# Varying a nanobody against a VbhA antitoxin domain

An arginine reaches out from a helix of the target, and the starting nanobody meets it with both side chains and backbone from its CDR3 loop. The target is an antitoxin VbhA domain-containing protein from Polyangiaceae, possibly just one domain of it. All structures and outcomes here are computed by a structural model, so they are plausible but untested by experiment.

Target sequence: MRSKTETVAGLRRMLNEMLAARERGESAPRLSRTQGYMDGYMRALLDSGQVTRQELLEIVAVERARVSGPATAEIHPASLSA

Starting nanobody: QVQLQESGGGLVQAGGSLRLSCAASGNIDSGSLMGWYRQAPGKEREFVAGIVRSGEAVYADSVKGRFTISRDNAKNTVYLQMNSLKPEDTAVYYCAVREEGLFRVLEGRNYWGQGTQVTVSS

Here is the predicted structure of the unmutated complex.
Amino acid sequence: MRSKTETVAGLRRMLNEMLAARERGESAPRLSRTQGYMDGYMRALLDSGQVTRQELLEIVAVERARVSGPATAEIHPASLSA
Amino acid sequence: QVQLQESGGGLVQAGGSLRLSCAASGNIDSGSLMGWYRQAPGKEREFVAGIVRSGEAVYADSVKGRFTISRDNAKNTVYLQMNSLKPEDTAVYYCAVREEGLFRVLEGRNYWGQGTQVTVSS
């Protein structure tokens, strides 16, 4: 039962909590502290070989998408060059 | 740096289907999420579906079971198959790319397409 699955679930919860705190308007100093903890946690997982860089980036992307709200509401057309 | 070209929108009867495509050009990092958002007149833009390069997908509750997102990594193209369409699905659908950094996850950039109109008539 020791597993990459359990490790990833913990990471997903931490990301969700941090991103939700930003949605609630958490203070900049508290968000910066939480981001520091998150950065250290991800570094440890990479150094231990439990996850790859690609996996971490995708986990972050997925958890940001799950935390829907005003952060996803802004309309900015991409540069058009097609 | 990232340019998005959407296609596949149109007018369809309730219960019908449409398939949206979005081709991305430019440099897309392998951790980028590609996805779709939609905005109806007078409403806020809302997330519809997103997919990462490995194939993990996320859906808004309002579209689960009816919409399917898929991705062709070789073409940097994302597809949204929309089935069982309802009038409330009427909106401009925007393709989006979100680039993530490994650290400082509170930062990042979104790139958006110009949008494609989907209209579902009763």

Numbering is sequential along each chain, with no antibody scheme. The arginine is target R64. Mutations are always in the binder, and each variant is compared with the baseline, the best design so far.

## 1. V52→D and G101→H

With V52→D in CDR2 and G101→H in CDR3, predicted binding is weaker. The model cannot place this variant reliably, so only the old contacts are known. V52 lies against target E58 and V62, while G101 only grazes target L57. An aspartate beside E58 plausibly brings repulsion, though the histidine may also contribute.

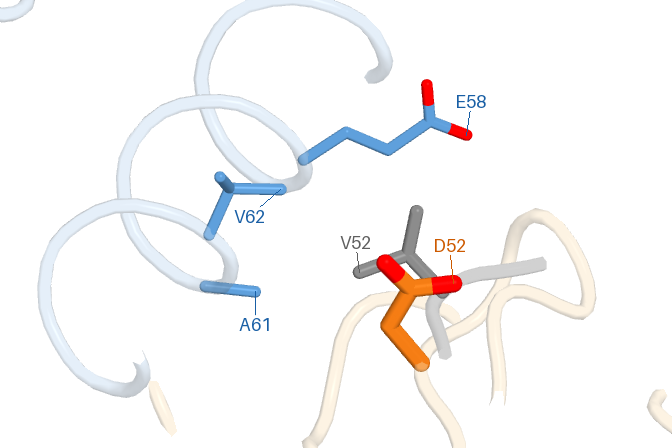
V52→D beside target E58, A61 and V62, with the old side chain gray, the new one orange and target residues blue. Here and below, any dashes link polar atoms that lie close in one sampled model; only those that persist from model to model count as bonds in the text.

## 2. V58→G and E100→M

Predicted binding is much weaker after V58→G in CDR2 and E100→M in CDR3, and no dependable pose emerges. In the baseline, V58 rests against target V62 and R66. E100 lies along target V60 and A61 and forms a salt bridge with R64. Glycine has no side chain to pack and methionine has no charge, so either loss could matter.

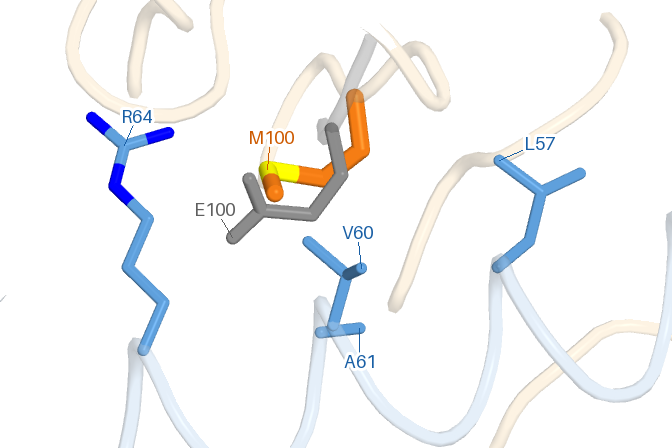
E100→M with target L57, V60, A61 and R64.

## 3. V58→Q and F103→Y

V58→Q and CDR3's F103→Y leave predicted binding about the same. Q58 still touches target V62 but lets go of R66, and binder E56 loses its salt bridge to target R12. Y103 meets target D39, M42 and R43 just as phenylalanine does, suggesting room for the hydroxyl. The baseline stays.

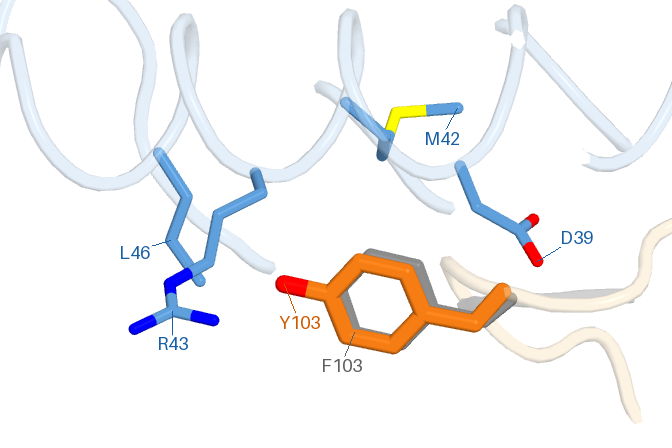
F103→Y with target D39, M42, R43 and L46.

## 4. V52→N and E100→D

The pair V52→N and E100→D gives weaker predicted binding, with an uncertain pose. Aspartate keeps the charge but is a carbon shorter, and may not reach target R64. Asparagine puts a polar group where valine meets target V62. Neither mutation can be singled out.

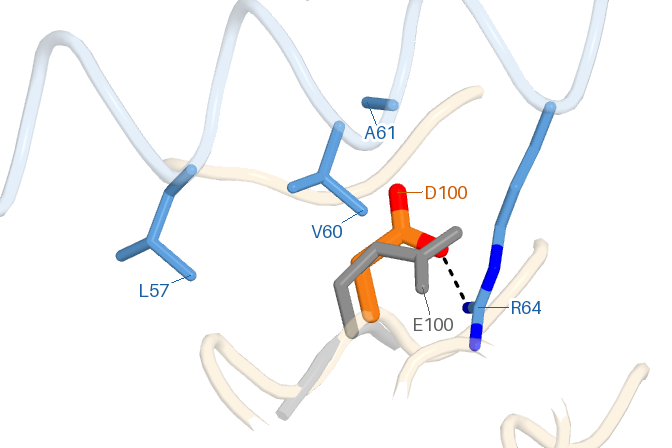
E100→D with target L57, V60, A61 and R64.

## 5. S54→Y and L106→F

When S54→Y in CDR2 joins L106→F in CDR3, predicted binding is weaker. The new contacts cannot be read with confidence. S54 normally hydrogen-bonds to target E58 through both side chain and backbone, and L106 nestles among target M18, R22, L31 and Q35. Aromatic rings may be too bulky for either setting.

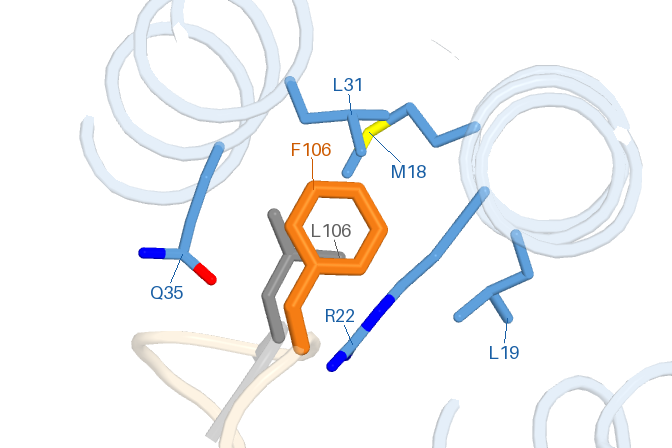
L106→F with target M18, L19, R22, L31 and Q35.

## 6. V105→A and G108→H

Two CDR3 mutations, V105→A and G108→H, make predicted binding stronger. A105 gives up valine's contacts with target L15, M18 and V60 but keeps the backbone hydrogen bonds to Q35 and R64. Where glycine has no lasting contact, H108 leans on target R64 and hydrogen-bonds to it. That added grip is the likelier source of the gain, though it is not tested alone. Both mutations enter the baseline.

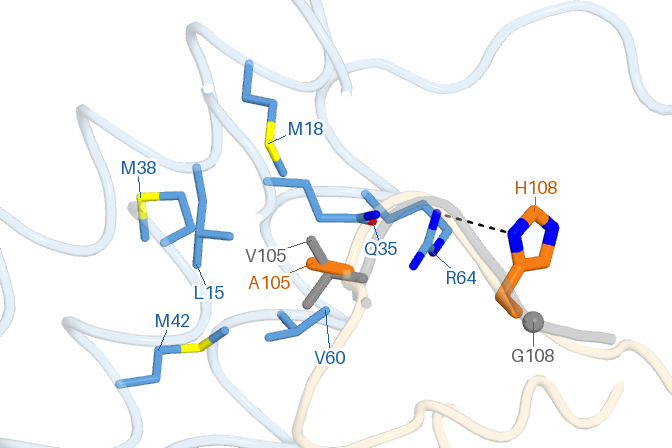
V105→A and G108→H with target L15, M18, Q35, M38, M42, V60 and R64.

## 7. D29→Q and R98→Q

Predicted binding is stronger with D29→Q in CDR1 and R98→Q in CDR3. R98 holds a positive charge close to target R64. The neutral Q98 stays against R64 and adds a hydrogen bond to the backbone of target A61, so relief of repulsion is a reasonable explanation. D29 only brushes target L57, and Q29 has no stable partner here. Both are carried forward.

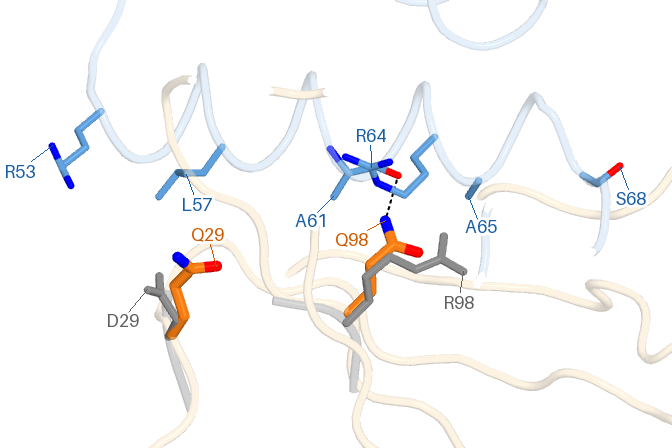
R98→Q and D29→Q with target R53, L57, A61, R64, A65 and S68.

## 8. A105→Y and Y111→S

A105→Y with Y111→S, both in CDR3, results in weaker predicted binding. Y105 lies against target Q35 and makes a backbone hydrogen bond to R22, replacing those to Q35 and R64. Binder Q98 also loses contact with target R64. Position 111 has no lasting target contact before or after, so the likelier cause is a ring too large for position 105.

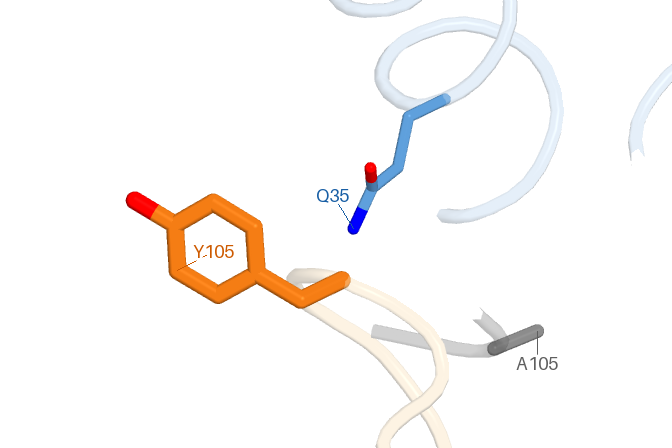
A105→Y near target Q35, with the old binder laid onto the new pose.

## 9. S54→Y and A105→V

Combining S54→Y with A105→V makes predicted binding much weaker. Y54 lies against target Q54 and E58 but loses serine's hydrogen bonds to E58. V105 reaches target L15, M18, M42 and V60, while binder E107 loses its backbone hydrogen bond to target R64. The lost bonds may outweigh the added packing, but the two mutations' shares are unresolved.

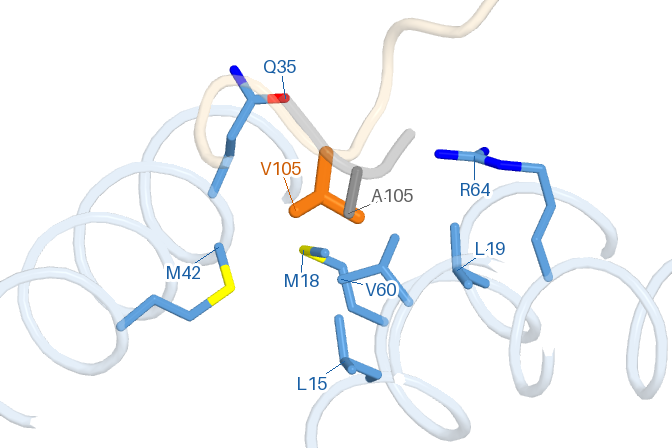
A105→V with target L15, M18, L19, Q35, M42, V60 and R64.

## 10. S54→Y and F103→Y

For S54→Y with F103→Y, predicted binding is weaker. Y54 keeps the backbone hydrogen bond to target E58 but not the side-chain one. Y103 retains the contacts with target D39, M42 and R43, as in the neutral variant 3. Suspicion falls on Y54, now present in three weaker variants, whose hydroxyl probably sits too far out to replace serine's.

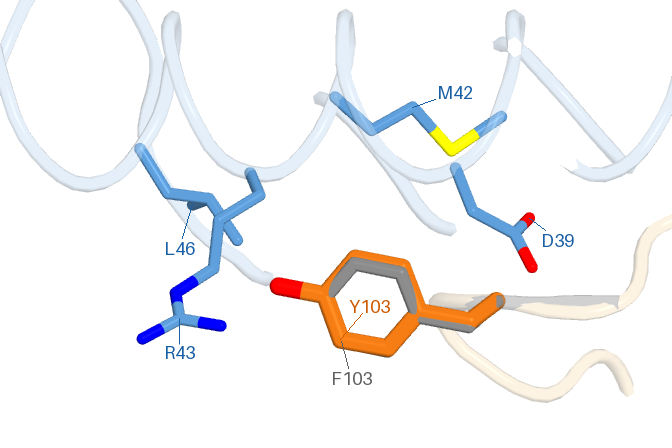
F103→Y with target D39, M42, R43 and L46.

## 11. G31→N and V58→Y

G31→N in CDR1 and V58→Y produce weaker predicted binding. N31 finds no stable partner where glycine skims target L57, E58 and A61. Y58 keeps target V62 but loses A65 and R66. The binder shifts, bringing its E56 near the like-charged target E58 and breaking the backbone hydrogen bond from S54 to that residue. Added bulk at either position could drive the shift.

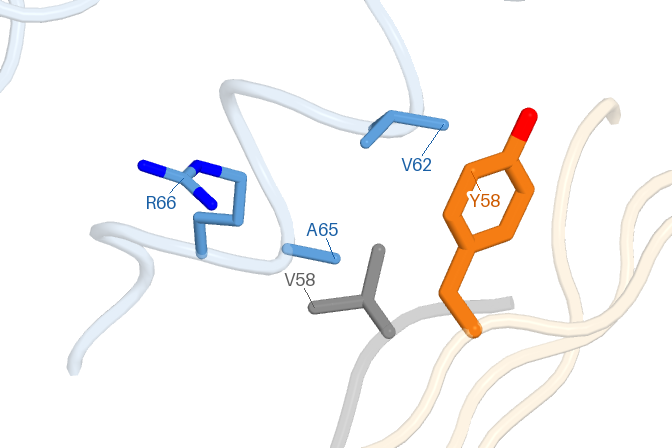
V58→Y with target V62, A65 and R66.

## 12. R104→G and Y111→R

Predicted binding is essentially unchanged by R104→G and Y111→R in CDR3. G104 loses arginine's contact with target Q35 but preserves the backbone hydrogen bond to D39, which suggests the side chain is dispensable. Position 111 again has no steady partner. The baseline is retained.

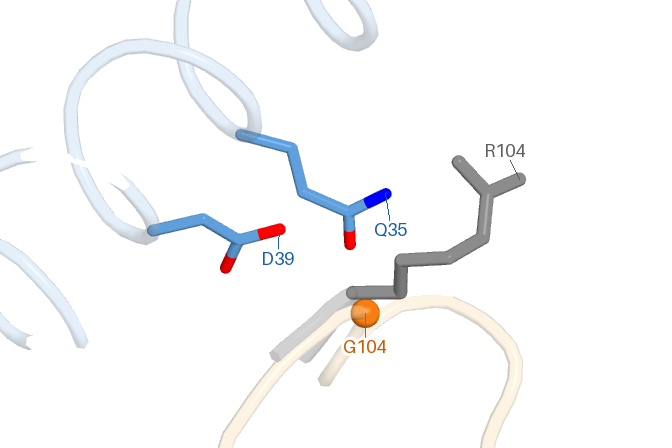
R104→G with target Q35 and D39.

## 13. S30→I and G101→I

With S30→I in CDR1 and G101→I, predicted binding is stronger. Serine hardly reaches target Q54 and E58 in this baseline, whereas I30 settles against Q54. I101 makes no lasting contact, and binder R104 loses its contacts with target Q35 and D39. The new packing may help, but the contacts explain the gain only partly. Both isoleucines join the baseline.

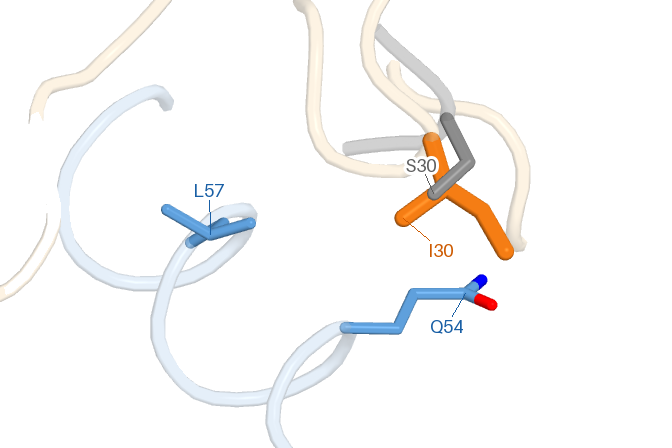
S30→I with target Q54 and L57.

## 14. G31→Y and F103→D

G31→Y together with F103→D leaves predicted binding much weaker, and the model finds no trustworthy pose. G31 sits just off target Q54, L57, E58 and A61, where a tyrosine may not fit. Aspartate removes the ring that lies against target D39, M42 and R43. This pair alone cannot show which matters more.

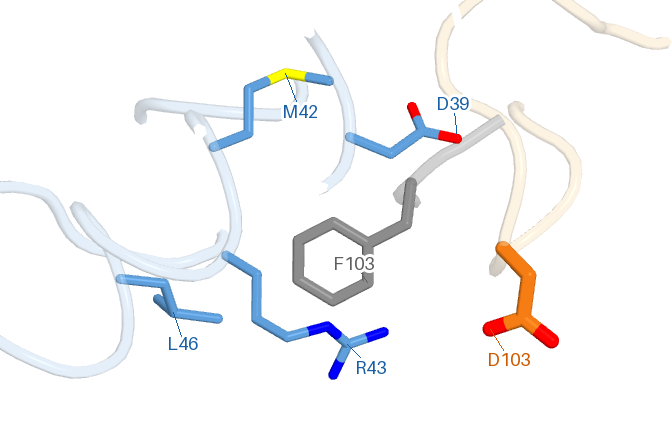
F103→D with target D39, M42, R43 and L46, with the variant laid onto the earlier design's pose.

## 15. F103→D and A105→V

Pairing F103→D with A105→V gives stronger predicted binding. D103 trades aromatic packing for a salt bridge with target R43. V105 nestles against target M18, D39, M42 and V60, with backbone hydrogen bonds to Q35, D39 and R64. Binder R104 regains its bond to target D39, although H108 loses its bond to R64. Both mutations are kept.

Since D103 is accepted here, Y31 is the likelier problem in variant 14. Valine at 105 appears in both stronger and weaker variants, so its value probably depends on the accompanying residues.

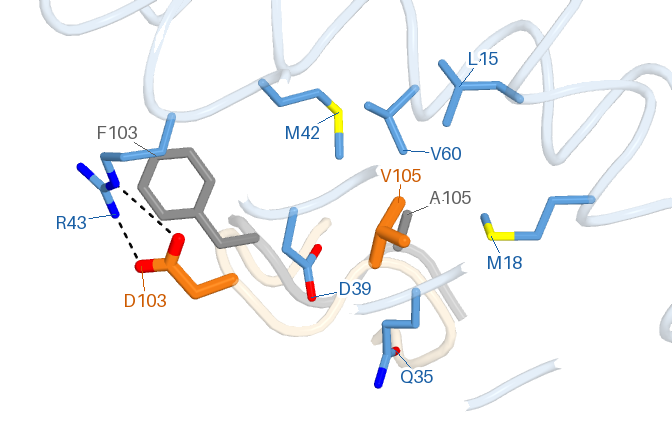
A105→V and F103→D with target L15, M18, Q35, D39, M42, R43 and V60.

## 16. L33→F and E107→M

Predicted binding is much weaker with L33→F in CDR1 and E107→M in CDR3. F33 keeps leucine's contact with target A61 and adds A65, but binder Q98 loses its hydrogen bond to the A61 backbone. M107 only grazes target R64, without the backbone hydrogen bond E107 makes. Crowding by the ring and loss of an acid near R64 are both plausible causes.

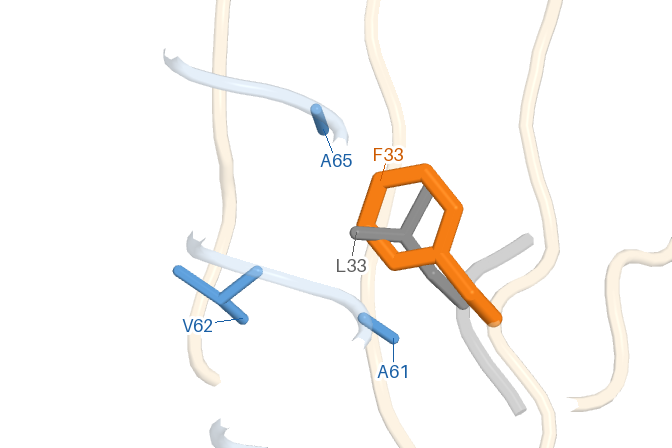
L33→F with target A61, V62 and A65.

## The best design

Variant 15 is the best overall, with a confidently modelled interface and much stronger predicted binding than the start. It carries D29→Q, S30→I, R98→Q, G101→I, F103→D and G108→H, with position 105 back at valine.

Final sequence: QVQLQESGGGLVQAGGSLRLSCAASGNIQIGSLMGWYRQAPGKEREFVAGIVRSGEAVYADSVKGRFTISRDNAKNTVYLQMNSLKPEDTAVYYCAVQEEILDRVLEHRNYWGQGTQVTVSS

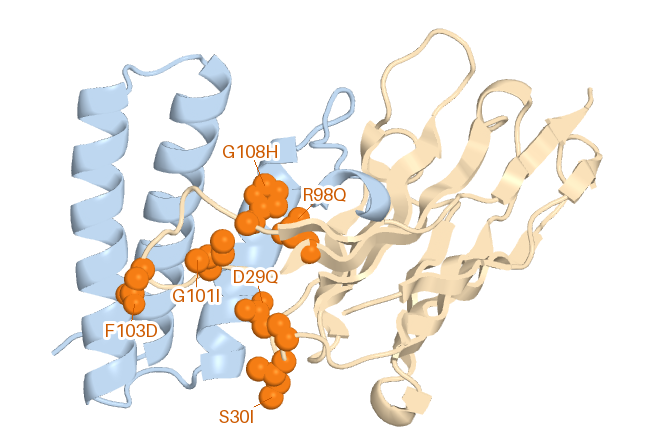
The whole final complex, with the target pale blue, the binder pale orange and side chains that differ from the start as orange spheres.

## What this target wants

The predictions favor a CDR3 built around target R64, with glutamate at 100 for the salt bridge, neutral glutamine at 98, histidine at 108 and the backbone bond from E107. Position 105 suits a small residue, alanine or valine, that preserves the backbone bonds to target Q35 and R64. Leucine at 106 fits against target M18 and L31. Position 103 accepts an aromatic ring or, alongside V105, an aspartate paired with target R43.

In CDR2, the model favors compact valines at 52 and 58 against target V62, serine at 54 for target E58, and glutamate at 56 between target R12 and R66. In CDR1, it favors isoleucine at 30, glycine at 31 and leucine at 33.

The changes to avoid appear to be large rings at 31, 33, 54, 58, 105 and 106, polar residues at 52, replacement of E100, and positive charge beside target R64. Because mutations come in pairs, each of these single-position preferences remains an inference.